Editing a minibinder against biotin carboxyl carrier protein

The target was the bacterial biotin carboxyl carrier protein of acetyl-CoA carboxylase.

Target sequence: MALHTHPSDGTVATPSAAALAGGLGPQRSSSGLSVDSNPVPTPATGSIAPSPVANAAKDDAHVVRSPFVGTFYRSPSPSDPPFVEVGQRVSRGQTLCIVEAMKLMNEIEAEVEGIVLEIVAENSKPVQYGEALFRIARGS

Starting binder sequence: SYAVRRRKRKMKRFQKYFRADPSLMENMQRGFEELGLADNPGATDADRSRFFDENERILKAWARANQ

Predicted structure:
Amino acid sequence: MALHTHPSDGTVATPSAAALAGGLGPQRSSSGLSVDSNPVPTPATGSIAPSPVANAAKDDAHVVRSPFVGTFYRSPSPSDPPFVEVGQRVSRGQTLCIVEAMKLMNEIEAEVEGIVLEIVAENSKPVQYGEALFRIARGS
Amino acid sequence: SYAVRRRKRKMKRFQKYFRADPSLMENMQRGFEELGLADNPGATDADRSRFFDENERILKAWARANQ
């Protein structure tokens, strides 16, 4: 009785790709826990990372935060020196790091001029959206 | 390359969706990995571009449903 008048044909090309996102329709291939060792302790979020630091931040430091979920890298490749180090002065627009997501190397640039006070994220480790990457003392 | 720049531009536009619901980013990333687009030798730039195009459609549909 289903009329199957194929919205399908026009959208058929979709099935493979769209359904896999699972993001909006939580159903399809998202059943990624196909194996019994379900409890993959994927820290994707489980980075209930221990509270990073002391709780009282009284600094005026500017915090650079990740615009993506991905992997943080301090250098363009493992054999290159880091883009910046603690104590280094940076200019607005200067590349500070890369956050790699989905095979894209997204350069993160300084939004302010200042001195790098701290590199909060750890090289080659995952970061979440909005996670602090750097703290920069603004100005001179 | 052109295809990489195009995907980077889409990724920048997707930030507003990810800000509204971070799970959208996580789901997209999971799909990317499940399709083998990250490291499988057969994955091409064209495959990755198609994935981004499809997810753009999904995210826009999500935004319409959540107005």
């Amino acid at each position: 009785m289903a009329l199957h008048t194929h919205p399908s044909d026009g959208t058929v090309a979709t099935p493979s790709a769209a359904a896999l996102a699972g993001g909006l329709g939580p159903q399809r291939s998202s059943s990624g826990l196909s194996v019994d060792s379900n409890p993959v302790p994927t820290p994707a979020t489980g980075s209930i990372a221990p509270s990073p630091v002391a709780n009282a931040a009284k600094d005026d430091a500017h915090v650079v935060r990740s615009p993506f979920v991905g992997t943080f890298y301090r250098s363009p490749s493992p054999s290159d020196p880091p883009f910046v180090e603690v104590g280094q002065r940076v200019s607005r627009g200067q590349t500070l790091c890369i956050v790699e997501a989905m095979k894209l190397m997204n350069e993160i640039e300084a939004e302010v001029e200042g001195i790098v006070l701290e590199i909060v994220a750890e090289n080659s480790k995952p970061v979440q959206y909005g996670e602090a990457l750097f703290r920069i003392a603004r100005g001179s | 390359s052109y295809a990489v720049r195009r995907r980077k531009r889409k990724m920048k536009r997707f930030q507003k969706y990810f800000r509204a619901d971070p799970s959208l980013m996580e789901n997209m990333q999971r799909g990317f990995e499940e399709l083998g687009l990250a490291d499988n030798p057969g994955a091409t730039d064209a495959d990755r571009s198609r994935f981004f195009d499809e997810n753009e459609r999904i995210l826009k549909a999500w935004a319409r449903a959540n107005q």

All structures and binding effects described here were computed, not measured.

The first candidate carried R48Y, and its predicted affinity went up. Arg48, in the binder's third helix, had rested against target Lys103, placing two positive charges close together. Tyrosine kept the packing without the repulsion, which probably helped. The pose also shifted: binder Lys12 gained a salt bridge to target Glu109 and the backbone of binder Phe18 a hydrogen bond to target Tyr129, while binder Lys8 lost its hydrogen bond to the target's Met105 backbone and binder Phe52 left target Met102. This became the best design so far.

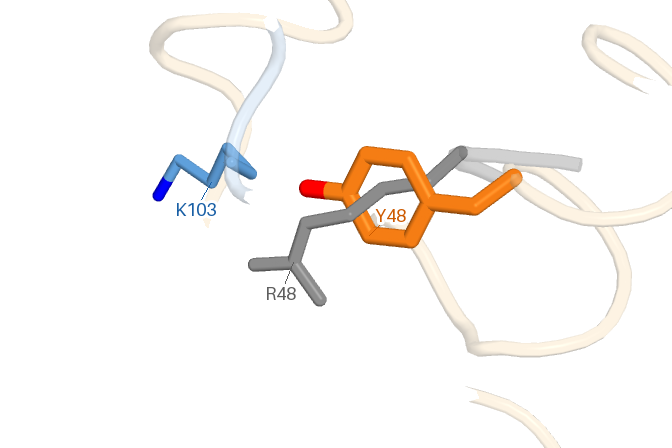
R48Y beside target Lys103, with the old side chain gray, the new one orange and target residues blue. Only one of the repeated predictions is pictured each time, with dashes for its possible hydrogen bonds; the text counts only contacts that most of the models share.

Modeling suggested that, upon F52H, the binder lost much of its affinity. Phe52, in the third helix, had packed against Leu104 on a target strand. The variant could not be placed reliably, perhaps because the smaller, more polar histidine was a poor partner for leucine.

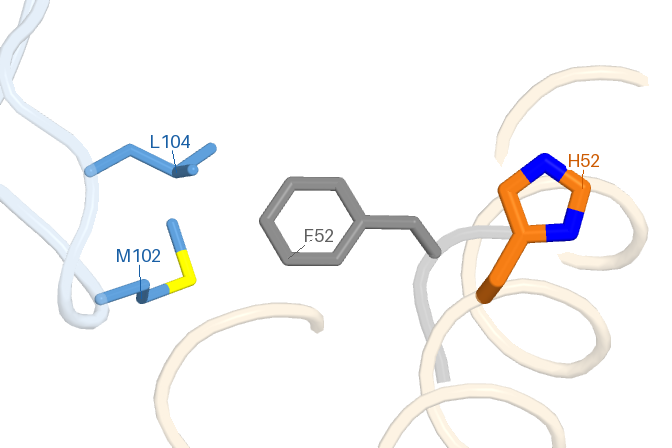
F52H, overlaid on the earlier pose, near target Met102 and Leu104.

Swapping in K12M gave a weaker predicted binder. In the first helix, Lys12 had paired with target Glu109, whereas the uncharged methionine only grazed target Glu107. The pose moved and binder Lys8 regained its hydrogen bond to target Met105, which apparently did not make up for the lost salt bridge.

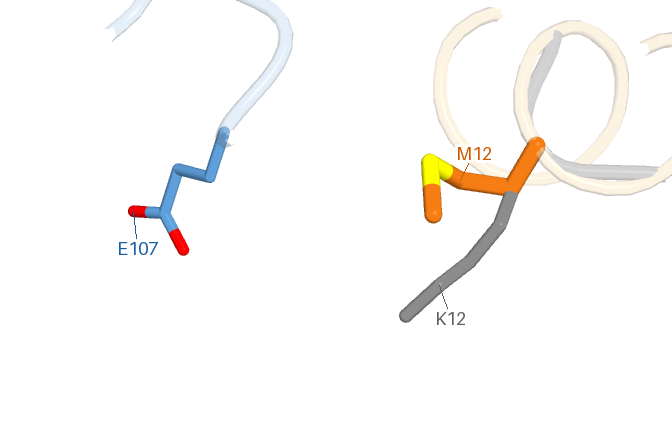
K12M near target Glu107, with the old binder overlaid on the new pose.

According to the structural model, M11L with F51T sharply decreased binding and left the pose uncertain. Binder Met11, in the first helix, had nestled among target Phe68, Met102, Leu104 and Asn106, while binder Phe51 only brushed Met102. Branched leucine may have fitted less well than flexible methionine, but neither edit was tried alone.

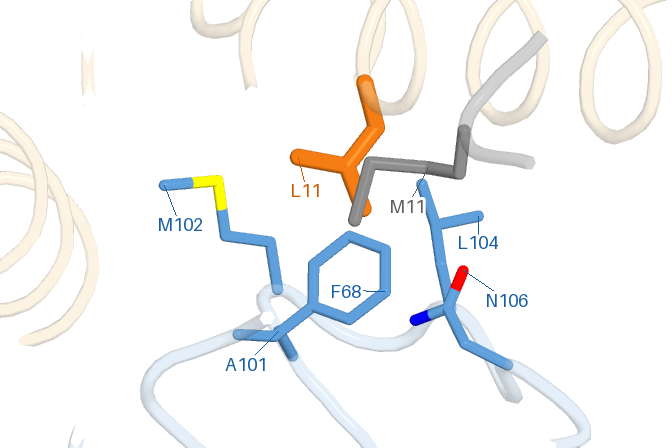
M11L among target Phe68, Met102, Leu104 and Asn106.

Predicted affinity for the R7Y and Y48D variant fell steeply, and no dependable pose emerged. The binder's Arg7, in the first helix, had lain against target Leu104, and its Tyr48 against target Lys103. Aspartate offered a charge complementary to that lysine but little surface for packing. Either edit could have been responsible.

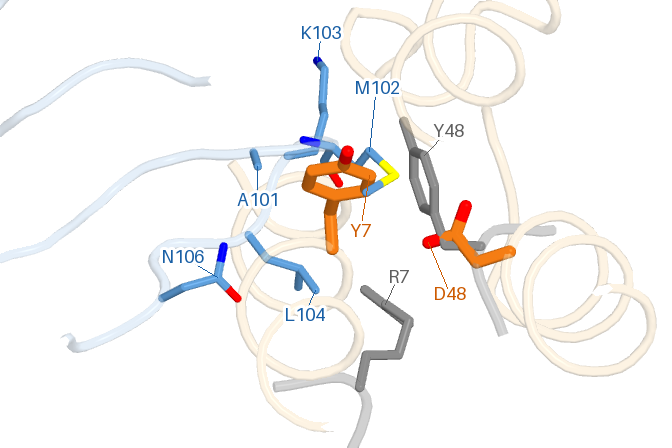
R7Y and Y48D, overlaid on the earlier pose, near target Lys103 and Leu104.

Modeling suggested that, with R7M and F32Y, the binder lost a great deal of affinity. Binder Met7 still packed against target Leu104. In the second helix, Phe32 had touched both Met102 and Lys103 of a target loop, but tyrosine kept only Met102, which binder Phe51 now also packed against. The missing lysine contact was a plausible, unisolated cause.

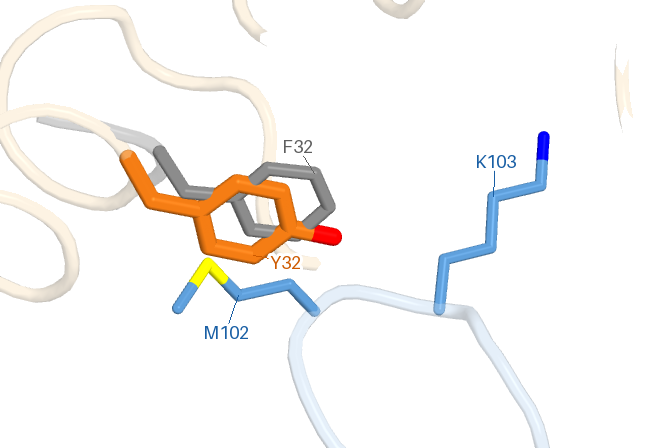
F32Y beside target Met102 and Lys103.

Swapping in R7K and M25L produced a far weaker predicted binder with no trustworthy pose. Met25, in the second helix, had spanned target Phe68, Val69 and Met102. Lysine preserved the charge at binder position 7 and leucine the hydrophobicity at 25, so shape or reach may have mattered at one or both.

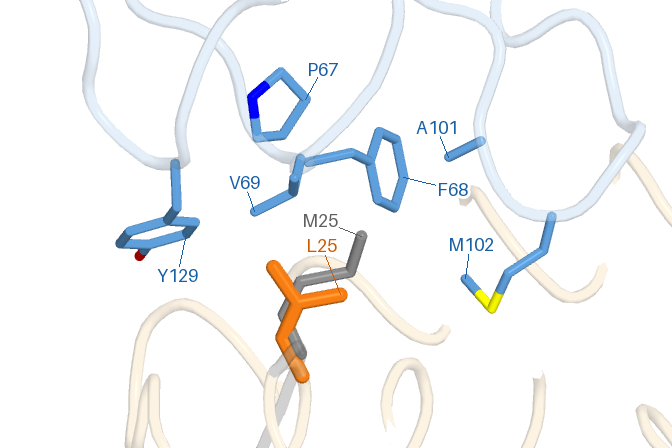
M25L near target Phe68, Val69 and Met102.

According to the structural model, K12G with F52Y greatly decreased binding. Glycine gave up the salt bridge to target Glu109 and tends to loosen helices. Binder Tyr52 stayed on target Leu104 and hydrogen-bonded to the backbone of target Met102. The pose shifted, bringing backbone hydrogen bonds to target Met105 and a contact with target Pro76, but binder Arg7 and Lys8 left Leu104, and binder Met11 left Met102. The new contacts seemed a poor exchange for the old.

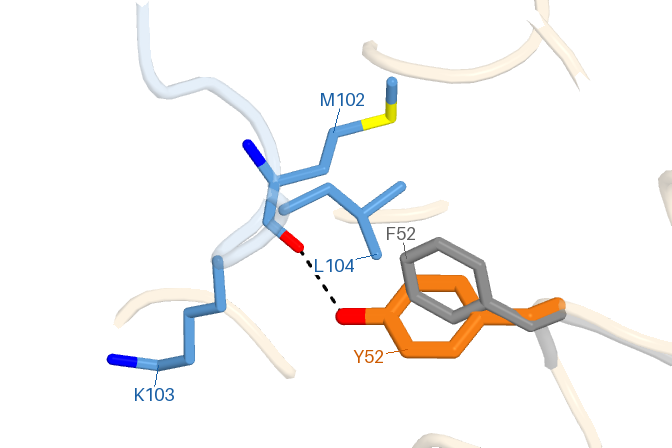
F52Y near target Met102, Lys103 and Leu104, with the old binder overlaid on the new pose.

Predicted affinity for the F32T variant dropped a long way. Threonine still reached target Met102, as binder Phe52 now did, but lost target Lys103. This lone edit suggested that the phenylalanine ring was valuable for covering both loop residues.

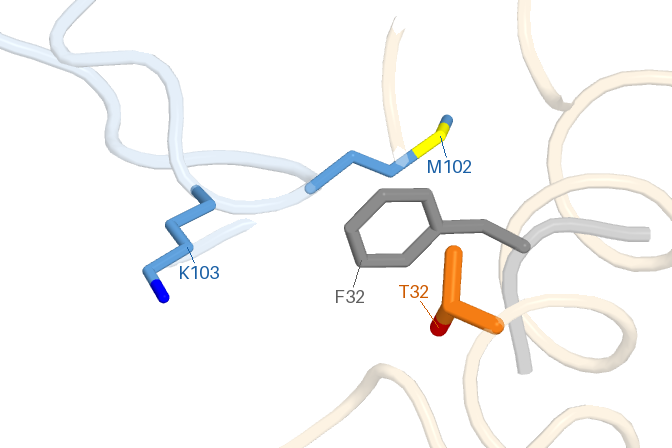
F32T beside target Met102 and Lys103.

Modeling suggested that, upon Q29K and F32Y, the binder lost considerable affinity. Lys29, in the second helix, packed against target Val69 as glutamine had. Binder Tyr32 touched target Met102 and hydrogen-bonded to its backbone, yet again missed target Lys103. That loss was common to every replacement of Phe32, though the new lysine may also have contributed.

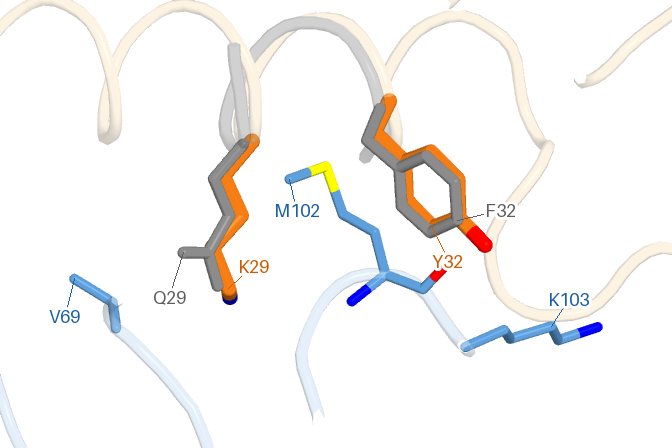
F32Y and Q29K near target Val69, Met102 and Lys103.

Swapping in Q15F and P22F gave a much weaker predicted binder whose placement was unclear. Gln15, in the first helix, had packed against target Pro67 and Phe68, and Pro22, in the second, against target Tyr129. One or both new rings may have been too bulky for these spots.

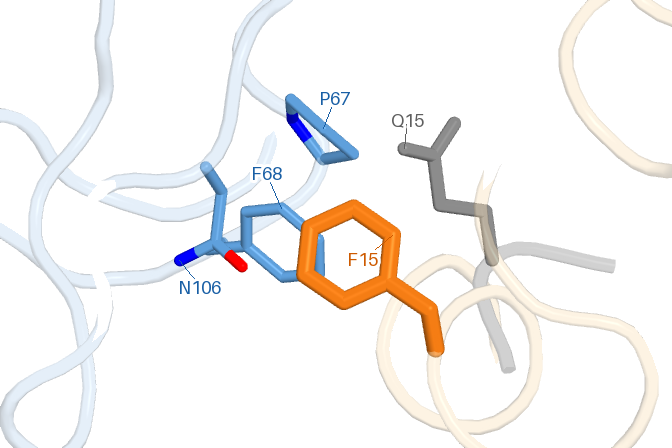
Q15F, overlaid on the earlier pose, near target Pro67 and Phe68.

According to the structural model, F18P with L37N strongly decreased binding, leaving no reliable pose. Binder Phe18 had packed against target Phe68 while its backbone bonded to target Tyr129. Proline removed the aromatic ring and may have distorted the first helix. Leu37, in a binder loop, had only skimmed target Lys103, though its edit could not be ruled out.

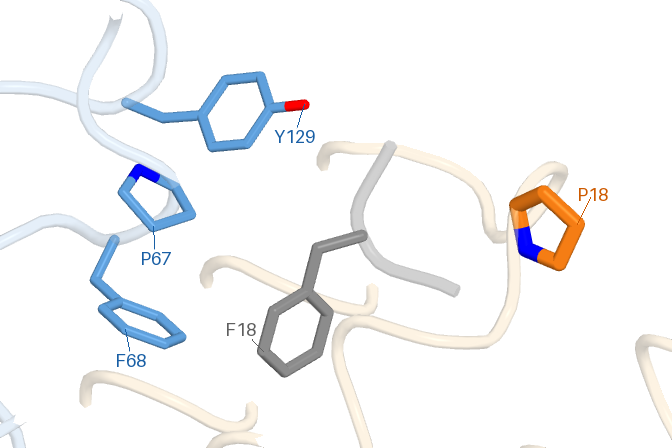
F18P, overlaid on the earlier pose, near target Phe68 and Tyr129.

Predicted affinity for the V4M and M25K variant went far down, and the model could not settle on a pose. Val4, in the first helix, had made only glancing contact with target Leu104. Lysine at binder position 25 brought a charge to the nonpolar patch around target Phe68 and Val69, a possible cost.

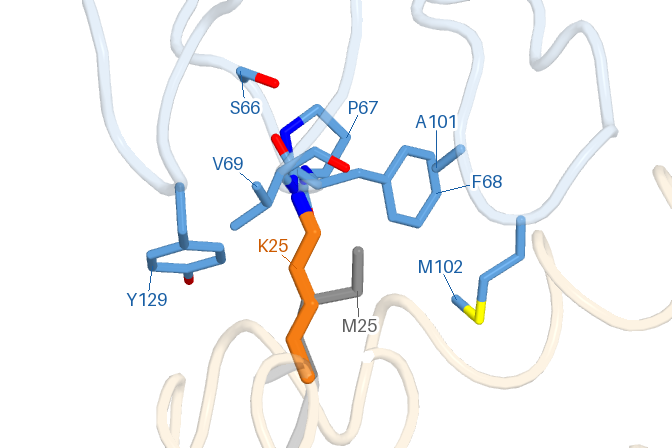
M25K, overlaid on the earlier pose, near target Phe68, Val69 and Met102.

Modeling suggested that, with M25R and Y48Q, the binder lost much of its affinity, along with any clear pose. Arginine put a charge by the same nonpolar patch, and glutamine removed the ring lying on target Lys103. Their effects could not be separated.

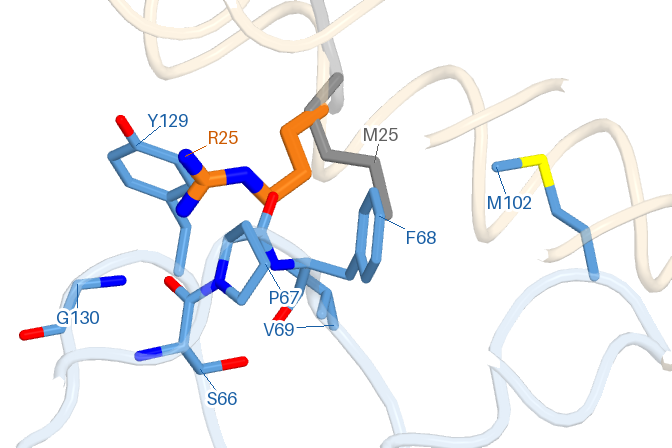
M25R, overlaid on the earlier pose, near target Phe68, Val69 and Met102.

Swapping in L37A and F52I yielded a far weaker predicted binder of uncertain pose. Alanine trimmed a side chain with only a marginal contact to target Lys103. Isoleucine was hydrophobic but lacked the ring that had met target Leu104, hinting, alongside the histidine and tyrosine variants, that phenylalanine's particular shape and chemistry mattered.

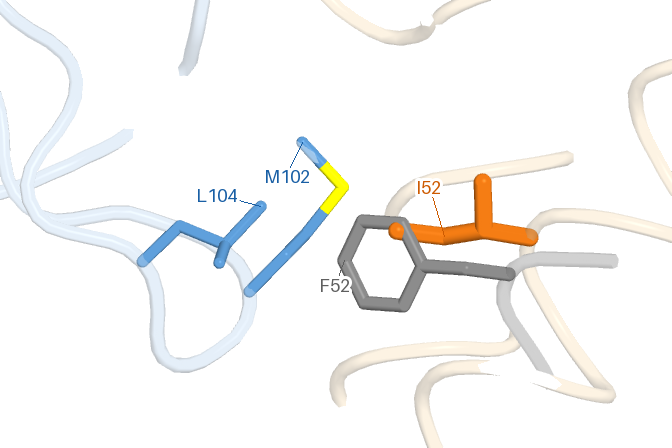
F52I near target Met102 and Leu104.

According to the structural model, K8M decreased binding severely, and no convincing pose remained. Lys8, in the first helix, had packed against target Leu104. Methionine might have been expected to do likewise, so the contacts did not explain this result.

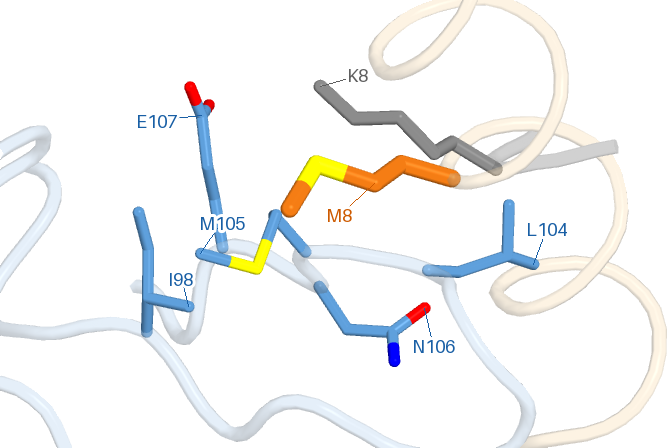
K8M, overlaid on the earlier pose, near target Leu104 and Met105.

Predicted affinity for the P22M variant fell sharply, with no reliable placement. Binder Pro22 had sat against target Tyr129. Proline packs well on aromatic rings and stiffens the backbone, and methionine may have sacrificed either benefit.

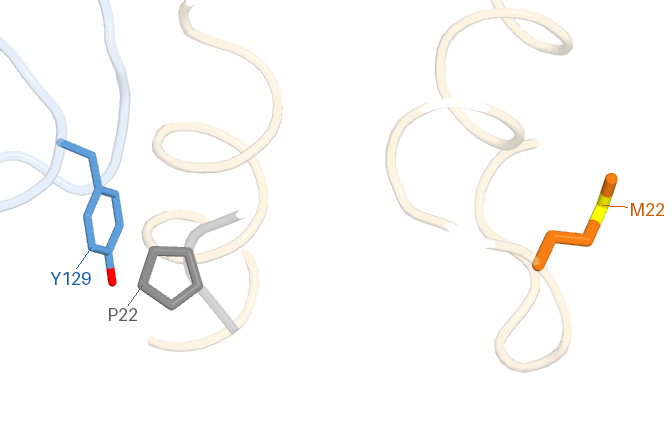
P22M, overlaid on the earlier pose, beside target Tyr129.

Modeling suggested that, upon R7Q and K12P, the binder lost substantial affinity and had no well-defined pose. Glutamine shortened the side chain facing target Leu104. Proline removed the salt bridge to target Glu109 and probably disrupted the first helix, though its share was not isolated.

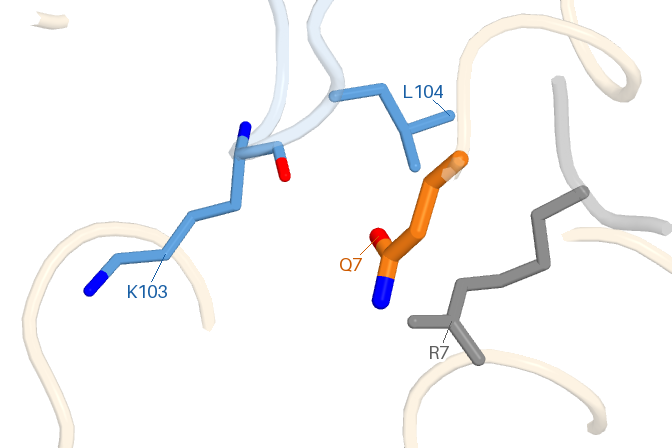
R7Q, overlaid on the earlier pose, near target Lys103 and Leu104.

Swapping in E26F and Q29L made a stronger predicted binder. In the second helix, Glu26 had made no lasting target contact, whereas phenylalanine packed against target Val69 and Tyr129. Binder Leu29 kept glutamine's contact with Val69 and added target Met102, which binder Met25 left as the pose shifted. Broader nonpolar coverage probably helped, though neither edit alone could be credited. Both were kept.

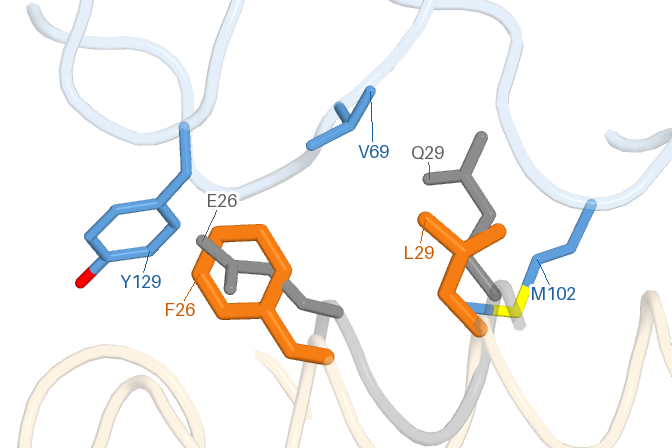
Q29L and E26F near target Val69, Met102 and Tyr129.

The best design overall combined R48Y, E26F and Q29L. It had a confidently modeled interface and was predicted to bind far better than the starting design.

Final binder sequence: SYAVRRRKRKMKRFQKYFRADPSLMFNMLRGFEELGLADNPGATDADYSRFFDENERILKAWARANQ

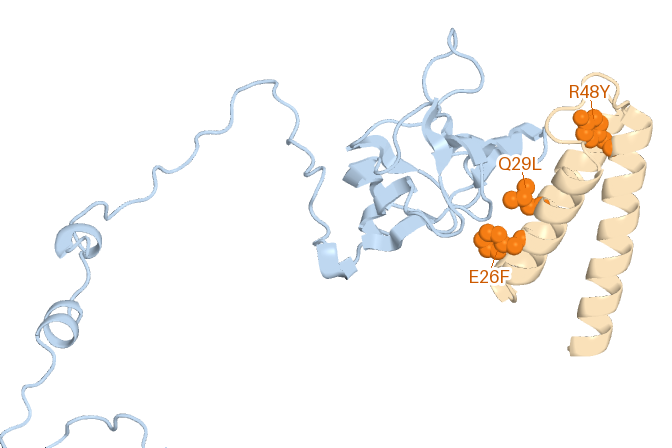
The final complex, with the target pale blue, the binder pale orange and the side chains changed from the start as orange spheres.

Against this target, the predictions favored broad nonpolar coverage of the loops bearing Phe68, Val69, Met102 and Tyr129. The binder supplied it through Met11 and Phe18 in its first helix and Pro22, Met25, Phe26, Met28 and Leu29 in its second, with Gln15 lying against target Pro67 and Phe68. Aromatic rings were preferred around target residues 102 to 104: binder Phe32 across Met102 and Lys103, Tyr48 on Lys103, and Phe52 on Leu104. The long side chains of binder Arg7 and Lys8 also lay on Leu104, while binder Lys12 and Arg19 supplied positive partners for target Glu109 and Glu111.

The predictions argued against a positive charge at binder position 48, beside target Lys103, and against replacing binder Lys8, Lys12, Pro22, Phe32 or Phe52. On the less certain evidence of paired edits, they also disfavored charge at binder position 25, prolines within the first helix, and tyrosines at 32 or 52, even when these added a hydrogen bond.